# Mutating a nanobody against a ChrR-like cupin

The binder covered a surface of strands and loops on the ChrR-like cupin domain-containing protein from Xaviernesmea oryzae. The patch mixed nonpolar and polar side chains and took in loops near both ends of the chain. All structures and outcomes here came from computation, and none was measured.

Target sequence: MIHQQNLARQWKQTPYPGVAVAILAAYEEGGTQALLHFEAGARLPAHRHPGWESIYILEGSLEINGLIVLQGDHVLLPAGEVHEVVARETCIYMALSQRSGVDIMDDA

Starting nanobody: DVQLVESGGGLVQAGGSLRLSCAASGFTFSKSDMYWGRQAPGKGREWVSGISAVNNFPAYASSVKGRFTISRDNAKNTLYLQMNNLKPEDTALYYCVKAARAGIYFDEILSEGDYWGQGTQVTVSS

This is the structural model for those sequences.
């Protein structure tokens, strides 16, 4: 059993301004469970994962491929599905990735 | 083929400094996430520091943060690790690593399919 207390959680900066991550768990064969904290206006470029990704909105809202996803909503992204993420307001969400890695779409 | 050739290792006294270099070829260096791994005698491989292709963003394992500085020169296809205030526990074979896939963030996990060089030995004496 692995227990991570909220108050002891280690947030790390990412390469993307206004986006921080806290790793909850990592799978030995790849993939992670993480929390993402987006400041208002923060974004991730269009990308895809080799496995599925499950996103659950804990606070605020998130725009995924133009769709507004509200607090309490869940989104399943199939393996290989290209998506872009934008926070119009501060957002915290949990991401569960089946497999590690991304392909960044290089035409922004 | 991906080739990663490390250099700059050696014997140094505790508190000293070394700068590691990695000459990279066989892939688009500027678009690749790169990292340094190490393996101490009798232990498994450990993720040390990475640098993303996006904004050349660095990340560090907690054991080396504040002492080590990763950098890259995309014009020379070269990855660097500046190691300051070295400790005997830093003694290891240091590897230049090309990540098989880019990441949105560093999870400090060694991944299947990453490309590893042959390594350069760093030995820190007390």
């Amino acid at each position: 059993m692995i227990h991570q207390q909220n108050l002891a959680r280690q947030w790390k900066q990412t390469p993307y301004p206004g986006v921080a991550v806290a790793i909850l768990a990592a799978y030995e064969e790849g993939g992670t469970q993480a929390l993402l904290h987006f400041e208002a206006g923060a974004r991730l470029p269009a990308h895809r994962h080799p496995g599925w990704e499950s996103i659950y909105i804990l606070e605020g809202s998130l725009e995924i491929n133009g769709l507004i996803v509200l607090q309490g909503d869940h989104v399943l992204l199939p393996a290989g599905e290209v998506h872009e993420v934008v926070a119009r307001e501060t957002c915290i969400y949990m991401a569960l990735s089946q497999r590690s890695g991304v392909d960044i779409m290089d035409d922004a | 083929d991906v080739q990663l050739v490390e250099s700059g290792g050696g014997l140094v006294q505790a508190g000293g400094s070394l700068r590691l270099s990695c000459a990279a070829s066989g892939f688009t260096f500027s678009k690749s996430d790169m990292y340094w791994g190490r393996q101490a005698p009798g232990k498994g491989r450990e993720w040390v520091s990475g640098i993303s292709a996006v904004n050349n963003f660095p990340a560090y394992a907690s054991s080396v943060k504040g002492r080590f500085t990763i950098s890259r020169d995309n014009a020379k296809n070269t990855l660097y690790l500046q190691m300051n205030n070295l400790k005997p526990e830093d003694t290891a074979l240091y590897y230049c690593v090309k990540a098989a896939r880019a990441g949105i963030y560093f999870d400090e996990i060694l991944s299947e399919g990453d490309y590893w060089g042959q390594g350069t030995q760093v030995t820190v004496s007390s």

Numbering is sequential along each chain, not an antibody scheme. The nanobody initially made contact through CDR1 (Lys31), CDR2 (Val54, Asn55, Phe57) and CDR3 (Arg101, Ala102, Ile104, Tyr105, Glu108). Each design mutated the running best and was compared with it.

## Aspartate 107 to glutamate

The predicted effect of lengthening this CDR3 acid was negative. Asp107 had only grazed the target's Ile23 and Thr32. The mutant could not be docked reliably, and such light contact did not explain the loss.

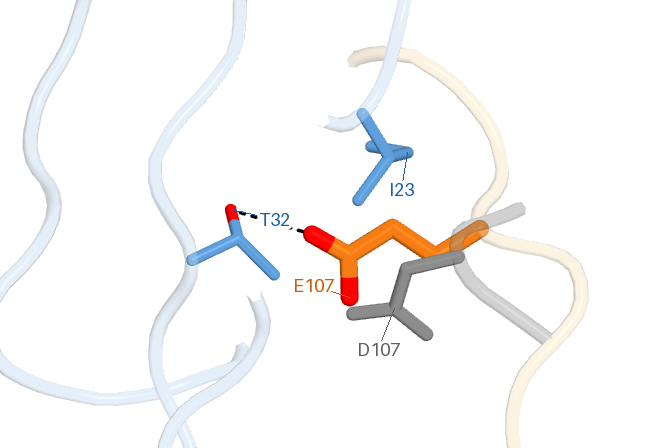
Aspartate 107 to glutamate near target Ile23 and Thr32, with the old side chain gray, the new one orange and target residues blue. These views use one predicted model apiece and draw its polar contacts as dashes; some don't hold up in repeat predictions, and the text doesn't count them.

## Asparagine 55 to glycine, phenylalanine 57 to tyrosine

This CDR2 pair scored below the running best. Asn55 had hydrogen-bonded to the backbone of target Pro15, while Phe57 lay against Gln13, Thr14 and Pro15. Glycine has no side chain to make that bond, but with the mutant's placement uncertain, neither mutation could be singled out.

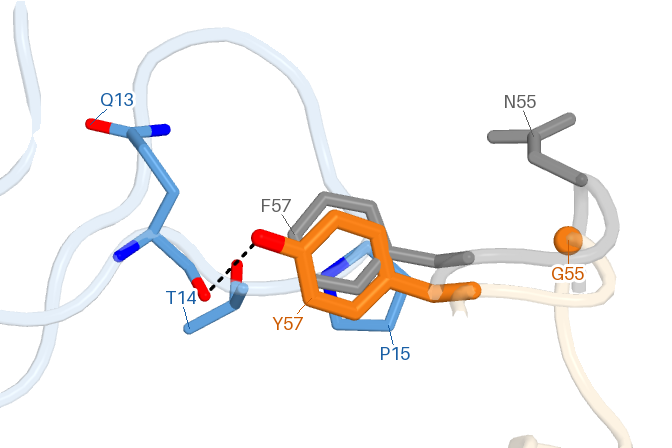
Asparagine 55 to glycine and phenylalanine 57 to tyrosine, with target Gln13, Thr14 and Pro15.

## Asparagine 55 to phenylalanine, phenylalanine 57 to tryptophan

Enlarging both residues was predicted to destabilize the complex greatly. No dependable binding mode emerged. Two bulkier aromatics may have crowded the target's Pro15 loop.

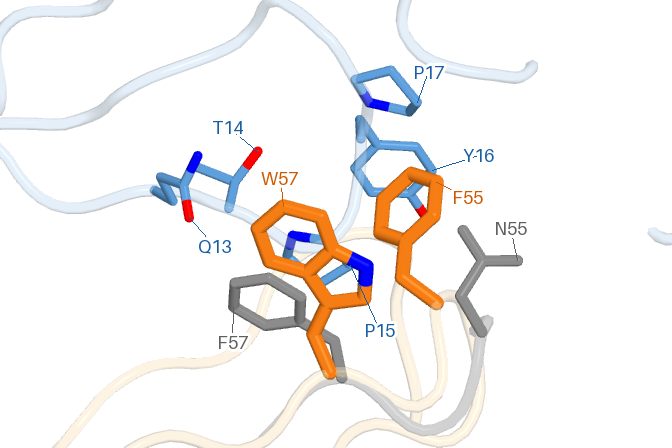
Asparagine 55 to phenylalanine and phenylalanine 57 to tryptophan, overlaid on the earlier pose beside target Gln13 through Pro17.

## Isoleucine 104 to valine

Trimming this CDR3 residue had a negative predicted effect. The isoleucine had nestled among target Tyr16, Leu44, His47 and Val102. Valine, one carbon smaller, may have underfilled that largely nonpolar site, though its own position was unresolved.

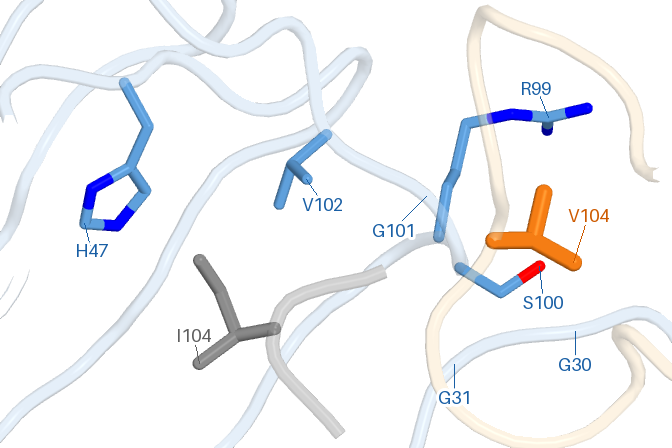
Isoleucine 104 to valine, overlaid on the earlier pose near target His47, Gly101 and Val102.

## Aspartate 107 to arginine, isoleucine 109 to glutamate

These CDR3 mutations scored about level with the running best and were not kept. Asp107 had brushed target Ile23 and Thr32, and Ile109 had brushed Ala26; neither replacement held a lasting contact. The binder's Phe106 gained packing against target Pro15 while its Tyr105 left Thr14, possibly an even trade.

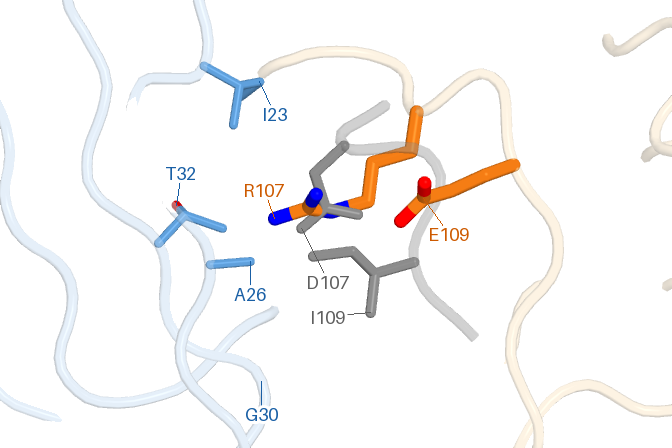
Aspartate 107 to arginine and isoleucine 109 to glutamate, with target Ile23, Ala26 and Thr32.

## Isoleucine 104 to valine, tyrosine 105 to glutamate

This combination scored far below the running best and gave no trustworthy pose. Tyr105 had rested against target Thr14, Val21 and Ile23 and hydrogen-bonded to Thr32. Valine alone had cost less, suggesting that a charge was a poor substitute for the ring on this mostly nonpolar patch.

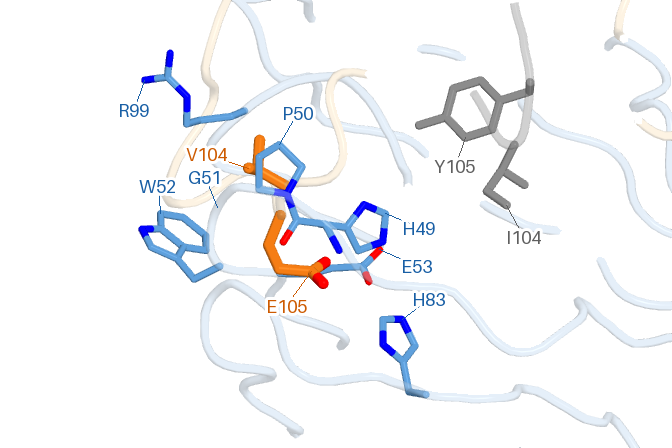
Isoleucine 104 to valine and tyrosine 105 to glutamate, overlaid on the earlier pose near target His49, Trp52 and Glu53.

## Phenylalanine 57 to valine, arginine 101 to serine

Shrinking both residues was predicted to destabilize the complex. Phe57 had covered target Gln13 through Pro15, and Arg101 in CDR3 had leaned on target Pro50 and Gly101. Shorter side chains may have fallen short of those surfaces, but the model was too uncertain to show it.

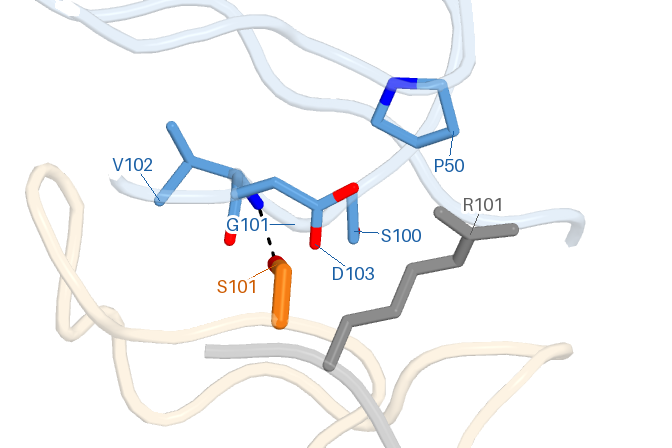
Arginine 101 to serine, with target Pro50, Gly101 and Asp103.

## Phenylalanine 57 to methionine, arginine 101 to glutamine

With these longer replacements, the predicted effect was also negative and the pose unsettled. Length alone apparently did not restore the same contacts. The flat ring, the arginine or both may have mattered.

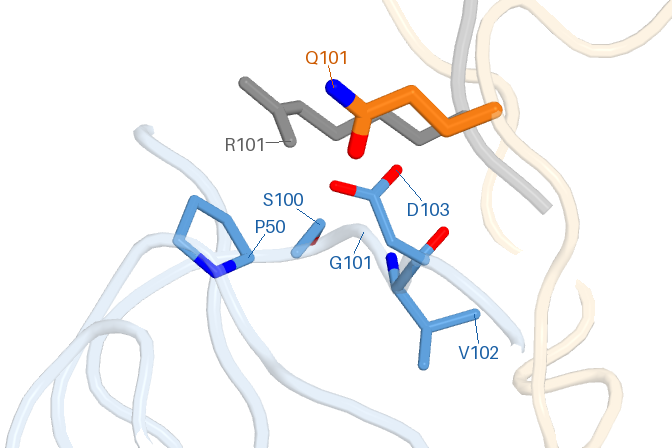
Arginine 101 to glutamine, with target Pro50, Gly101 and Asp103.

## Tyrosine 105 to leucine

Leucine here scored below the running best. It kept nonpolar character but lacked both the ring and the hydroxyl available to target Thr32. Without a reliable pose, those losses could not be separated.

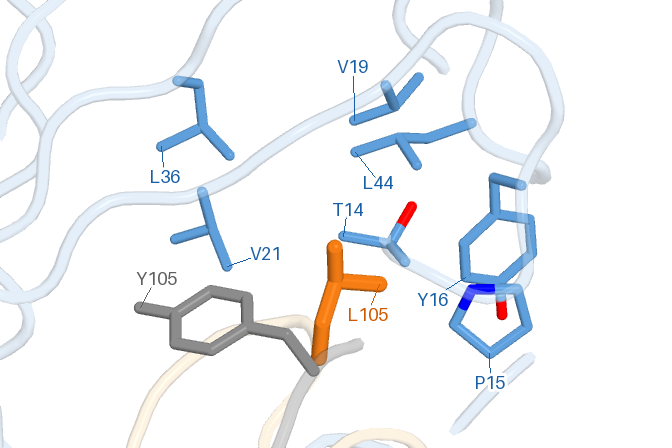
Tyrosine 105 to leucine, with target Thr14, Val21 and Leu36.

## Glycine 103 to asparagine

The predicted effect of this CDR3 mutation was positive, making it the running best. Gly103 had skimmed target Val102, and asparagine found no consistent partner. However, binder Tyr105 gave up target Thr14 and its Thr32 hydrogen bond for packing against Ala34 and Leu36. Binder Phe106 reached Pro15, while Glu108 lost its salt bridge to target Lys12. Replacing a flexible glycine may have helped indirectly by reshaping the loop.

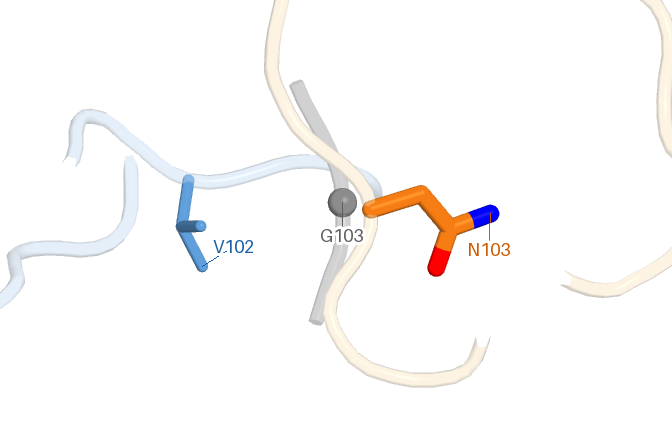
Glycine 103 to asparagine, with target Val102.

## Serine 52 to tyrosine, serine 111 to leucine

Together these were predicted to stabilize the complex greatly, and both were carried forward. In CDR2, Tyr52 lay against target Pro15, as serine had. In CDR3, Ser111 had lacked a regular contact, whereas leucine lightly met target Tyr27, Glu28, Gly30 and Ser100.

Binder Phe57 lost touch with Gln13. Binder Tyr105 left Val21 and Ile23, settled against Thr32 and His49, and hydrogen-bonded to target Glu53. Giving its hydroxyl a carboxylate partner plausibly contributed, though neither mutation was tested alone.

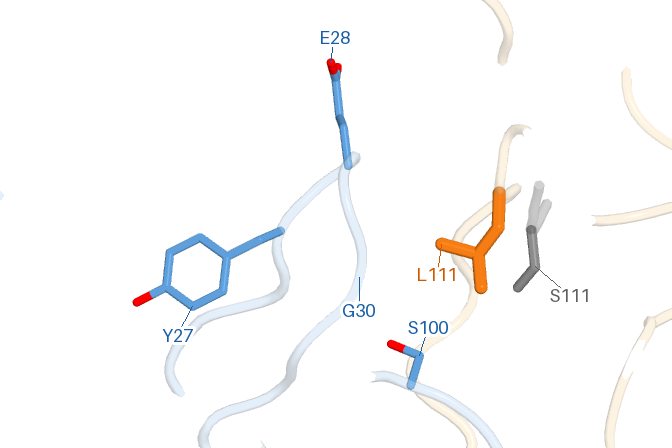
Serine 111 to leucine, with target Tyr27, Glu28, Gly30 and Ser100.

## Arginine 101 to proline, aspartate 107 to asparagine

This pair had a strongly negative predicted effect, with no convincing pose. Arg101 had lain along target Pro50, Gly101 and Val102, and Asp107 had by now acquired packing with Ile23 and a hydrogen bond to Thr32. Proline may have strained the loop, or the neutral amide may have been a weaker acceptor.

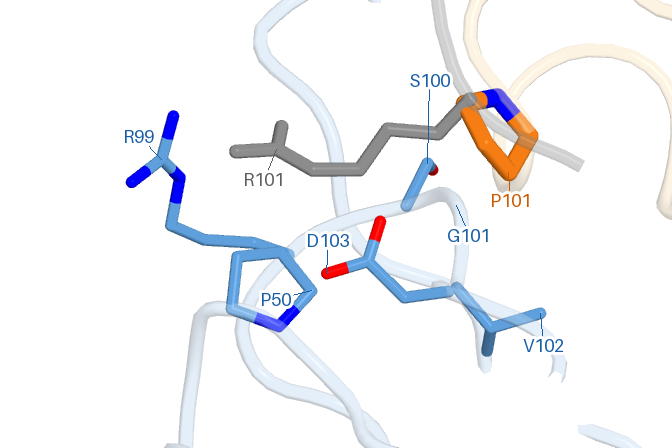
Arginine 101 to proline, overlaid on the earlier pose near target Pro50, Gly101 and Val102.

## Phenylalanine 57 to tryptophan

Tryptophan alone scored about the same as the running best and was not adopted. It retained target Thr14 and Pro15 and added Gln13, but binder Tyr52 lost Pro15. The larger ring seemingly redistributed packing without improving it.

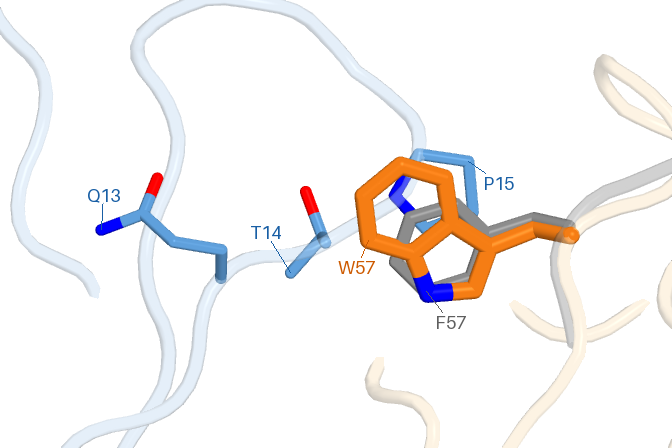
Phenylalanine 57 to tryptophan, with target Gln13, Thr14 and Pro15.

## Phenylalanine 57 to tyrosine, leucine 111 to proline

These mutations were predicted to destabilize the complex. Tyr57 kept its packing and added a hydrogen bond to the target's Gln13 backbone, but Pro111 retained only a glancing contact with Ser100. Binder Tyr52, Glu108 and Ile109 lost target Pro15, Lys12 and Tyr27 respectively, including a salt bridge that had re-formed. Those losses apparently outweighed the new bond.

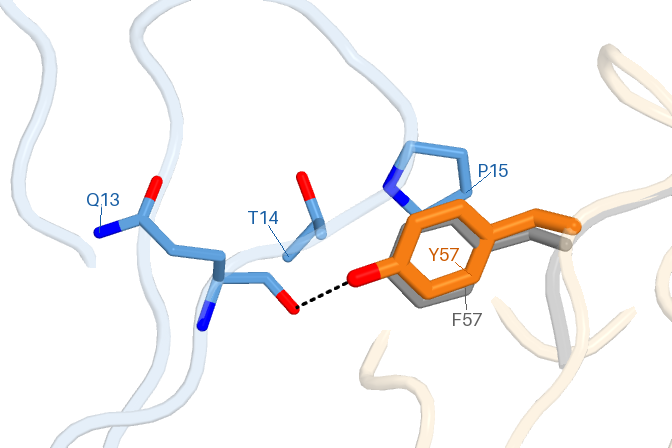
Phenylalanine 57 to tyrosine, with target Gln13, Thr14 and Pro15.

## Isoleucine 104 to leucine, tyrosine 105 to methionine

This design scored far below the running best. Leu104 kept target His47 and Val102 but exchanged Leu44 for Tyr16. Tyr105 had fitted against target Thr32, Leu36, His49, Ala95 and Ser97; methionine made only faint contacts and could not replace the Glu53 hydrogen bond. The binder shifted, and its Ala102 and Ile109 lost packing too, suggesting that the mutated pair had anchored CDR3.

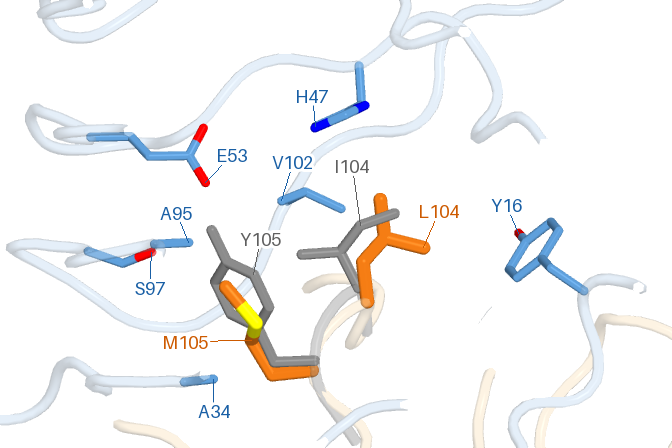
Isoleucine 104 to leucine and tyrosine 105 to methionine, with target Tyr16, His47, Glu53 and Val102.

## Alanine 102 to proline, isoleucine 109 to threonine

The predicted effect of these CDR3 mutations was strongly negative. Pro102 preserved the backbone hydrogen bond with target Val102 but lost alanine's packing against target Val102 and Ile104. Smaller, more polar Thr109 only skirted target Ala26, Tyr27 and Glu28, where isoleucine had sat against Ala26 and Tyr27. Packing against Thr32 passed from binder Tyr105 to Asp107. Reduced nonpolar contact at either mutated position could have been responsible.

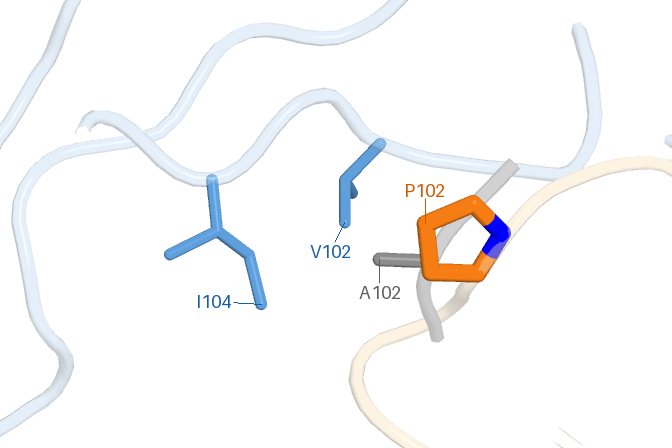
Alanine 102 to proline, with target Val102 and Ile104.

## Asparagine 55 to serine, alanine 102 to arginine

This pair scored above the running best and replaced it. Ser55 only grazed target Pro15, giving up asparagine's hydrogen bond. Arg102 kept the backbone bond with target Val102 and the packing against target Ile104, but no longer packed against Val102. These contacts did not explain the gain, and neither mutation could take sole credit.

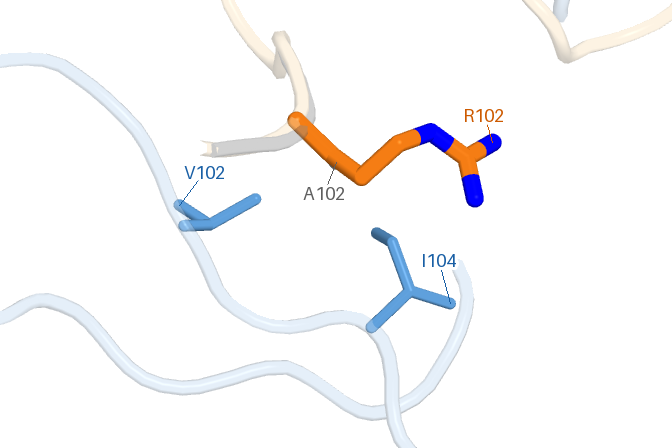
Alanine 102 to arginine, with target Val102 and Ile104.

## Asparagine 103 to glutamate, phenylalanine 106 to tryptophan

These CDR3 mutations were predicted to destabilize the complex severely, leaving its arrangement uncertain. Asn103 had lightly touched target Tyr16 and Val102, while Phe106 had covered Thr14, Pro15 and Tyr16. A new charge beside nonpolar residues or an oversized ring might have disrupted the fit.

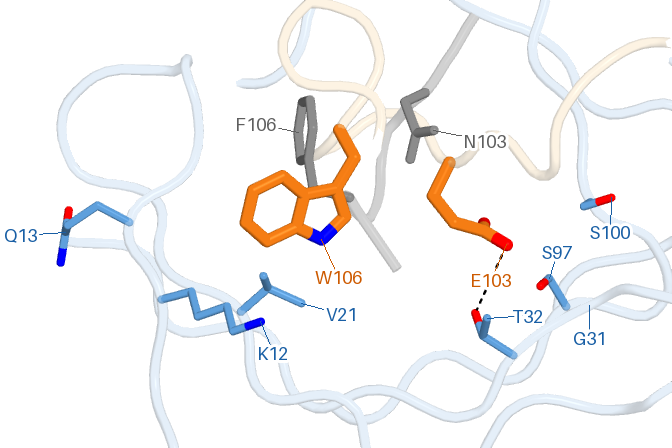
Asparagine 103 to glutamate and phenylalanine 106 to tryptophan, overlaid on the earlier pose near target Lys12, Gln13, Val21 and Thr32.

## What the predictions favored on this target

The best design combined serine 52 to tyrosine, asparagine 55 to serine, alanine 102 to arginine, glycine 103 to asparagine and serine 111 to leucine. It scored far above the start, with a confidently modelled interface.

Final nanobody: DVQLVESGGGLVQAGGSLRLSCAASGFTFSKSDMYWGRQAPGKGREWVSGIYAVSNFPAYASSVKGRFTISRDNAKNTLYLQMNNLKPEDTALYYCVKAARRNIYFDEILLEGDYWGQGTQVTVSS

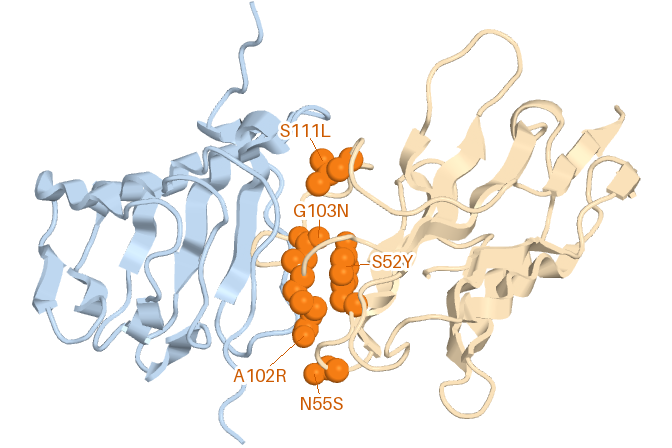
The final complex, with the target pale blue, the binder pale orange and side chains differing from the start as orange spheres.

The predictions favored a CDR3 anchored by two residues. Binder Ile104 filled the site formed by target Tyr16, Leu44, His47 and Val102. Binder Tyr105 supplied a ring for target Thr32, Leu36, His49 and Ala95, and a hydroxyl for Glu53.

Around them, nonpolar side chains suited the target's Thr14 to Tyr16 stretch, covered by binder Val54, Phe57 and Phe106, and its Ala26 and Tyr27, covered by Ile109. Binder Arg101 formed a salt bridge with target Asp103, as Glu108 did with Lys12. Binder Asp107 hydrogen-bonded to Thr32, and the backbone at position 102 paired with target Val102.

The predictions disfavored shortening binder Ile104, removing the Tyr105 ring or extending Asp107 to glutamate. Designs that replaced Arg101 or put proline into CDR3 also fared worse, although each carried a second mutation that might have shared the blame.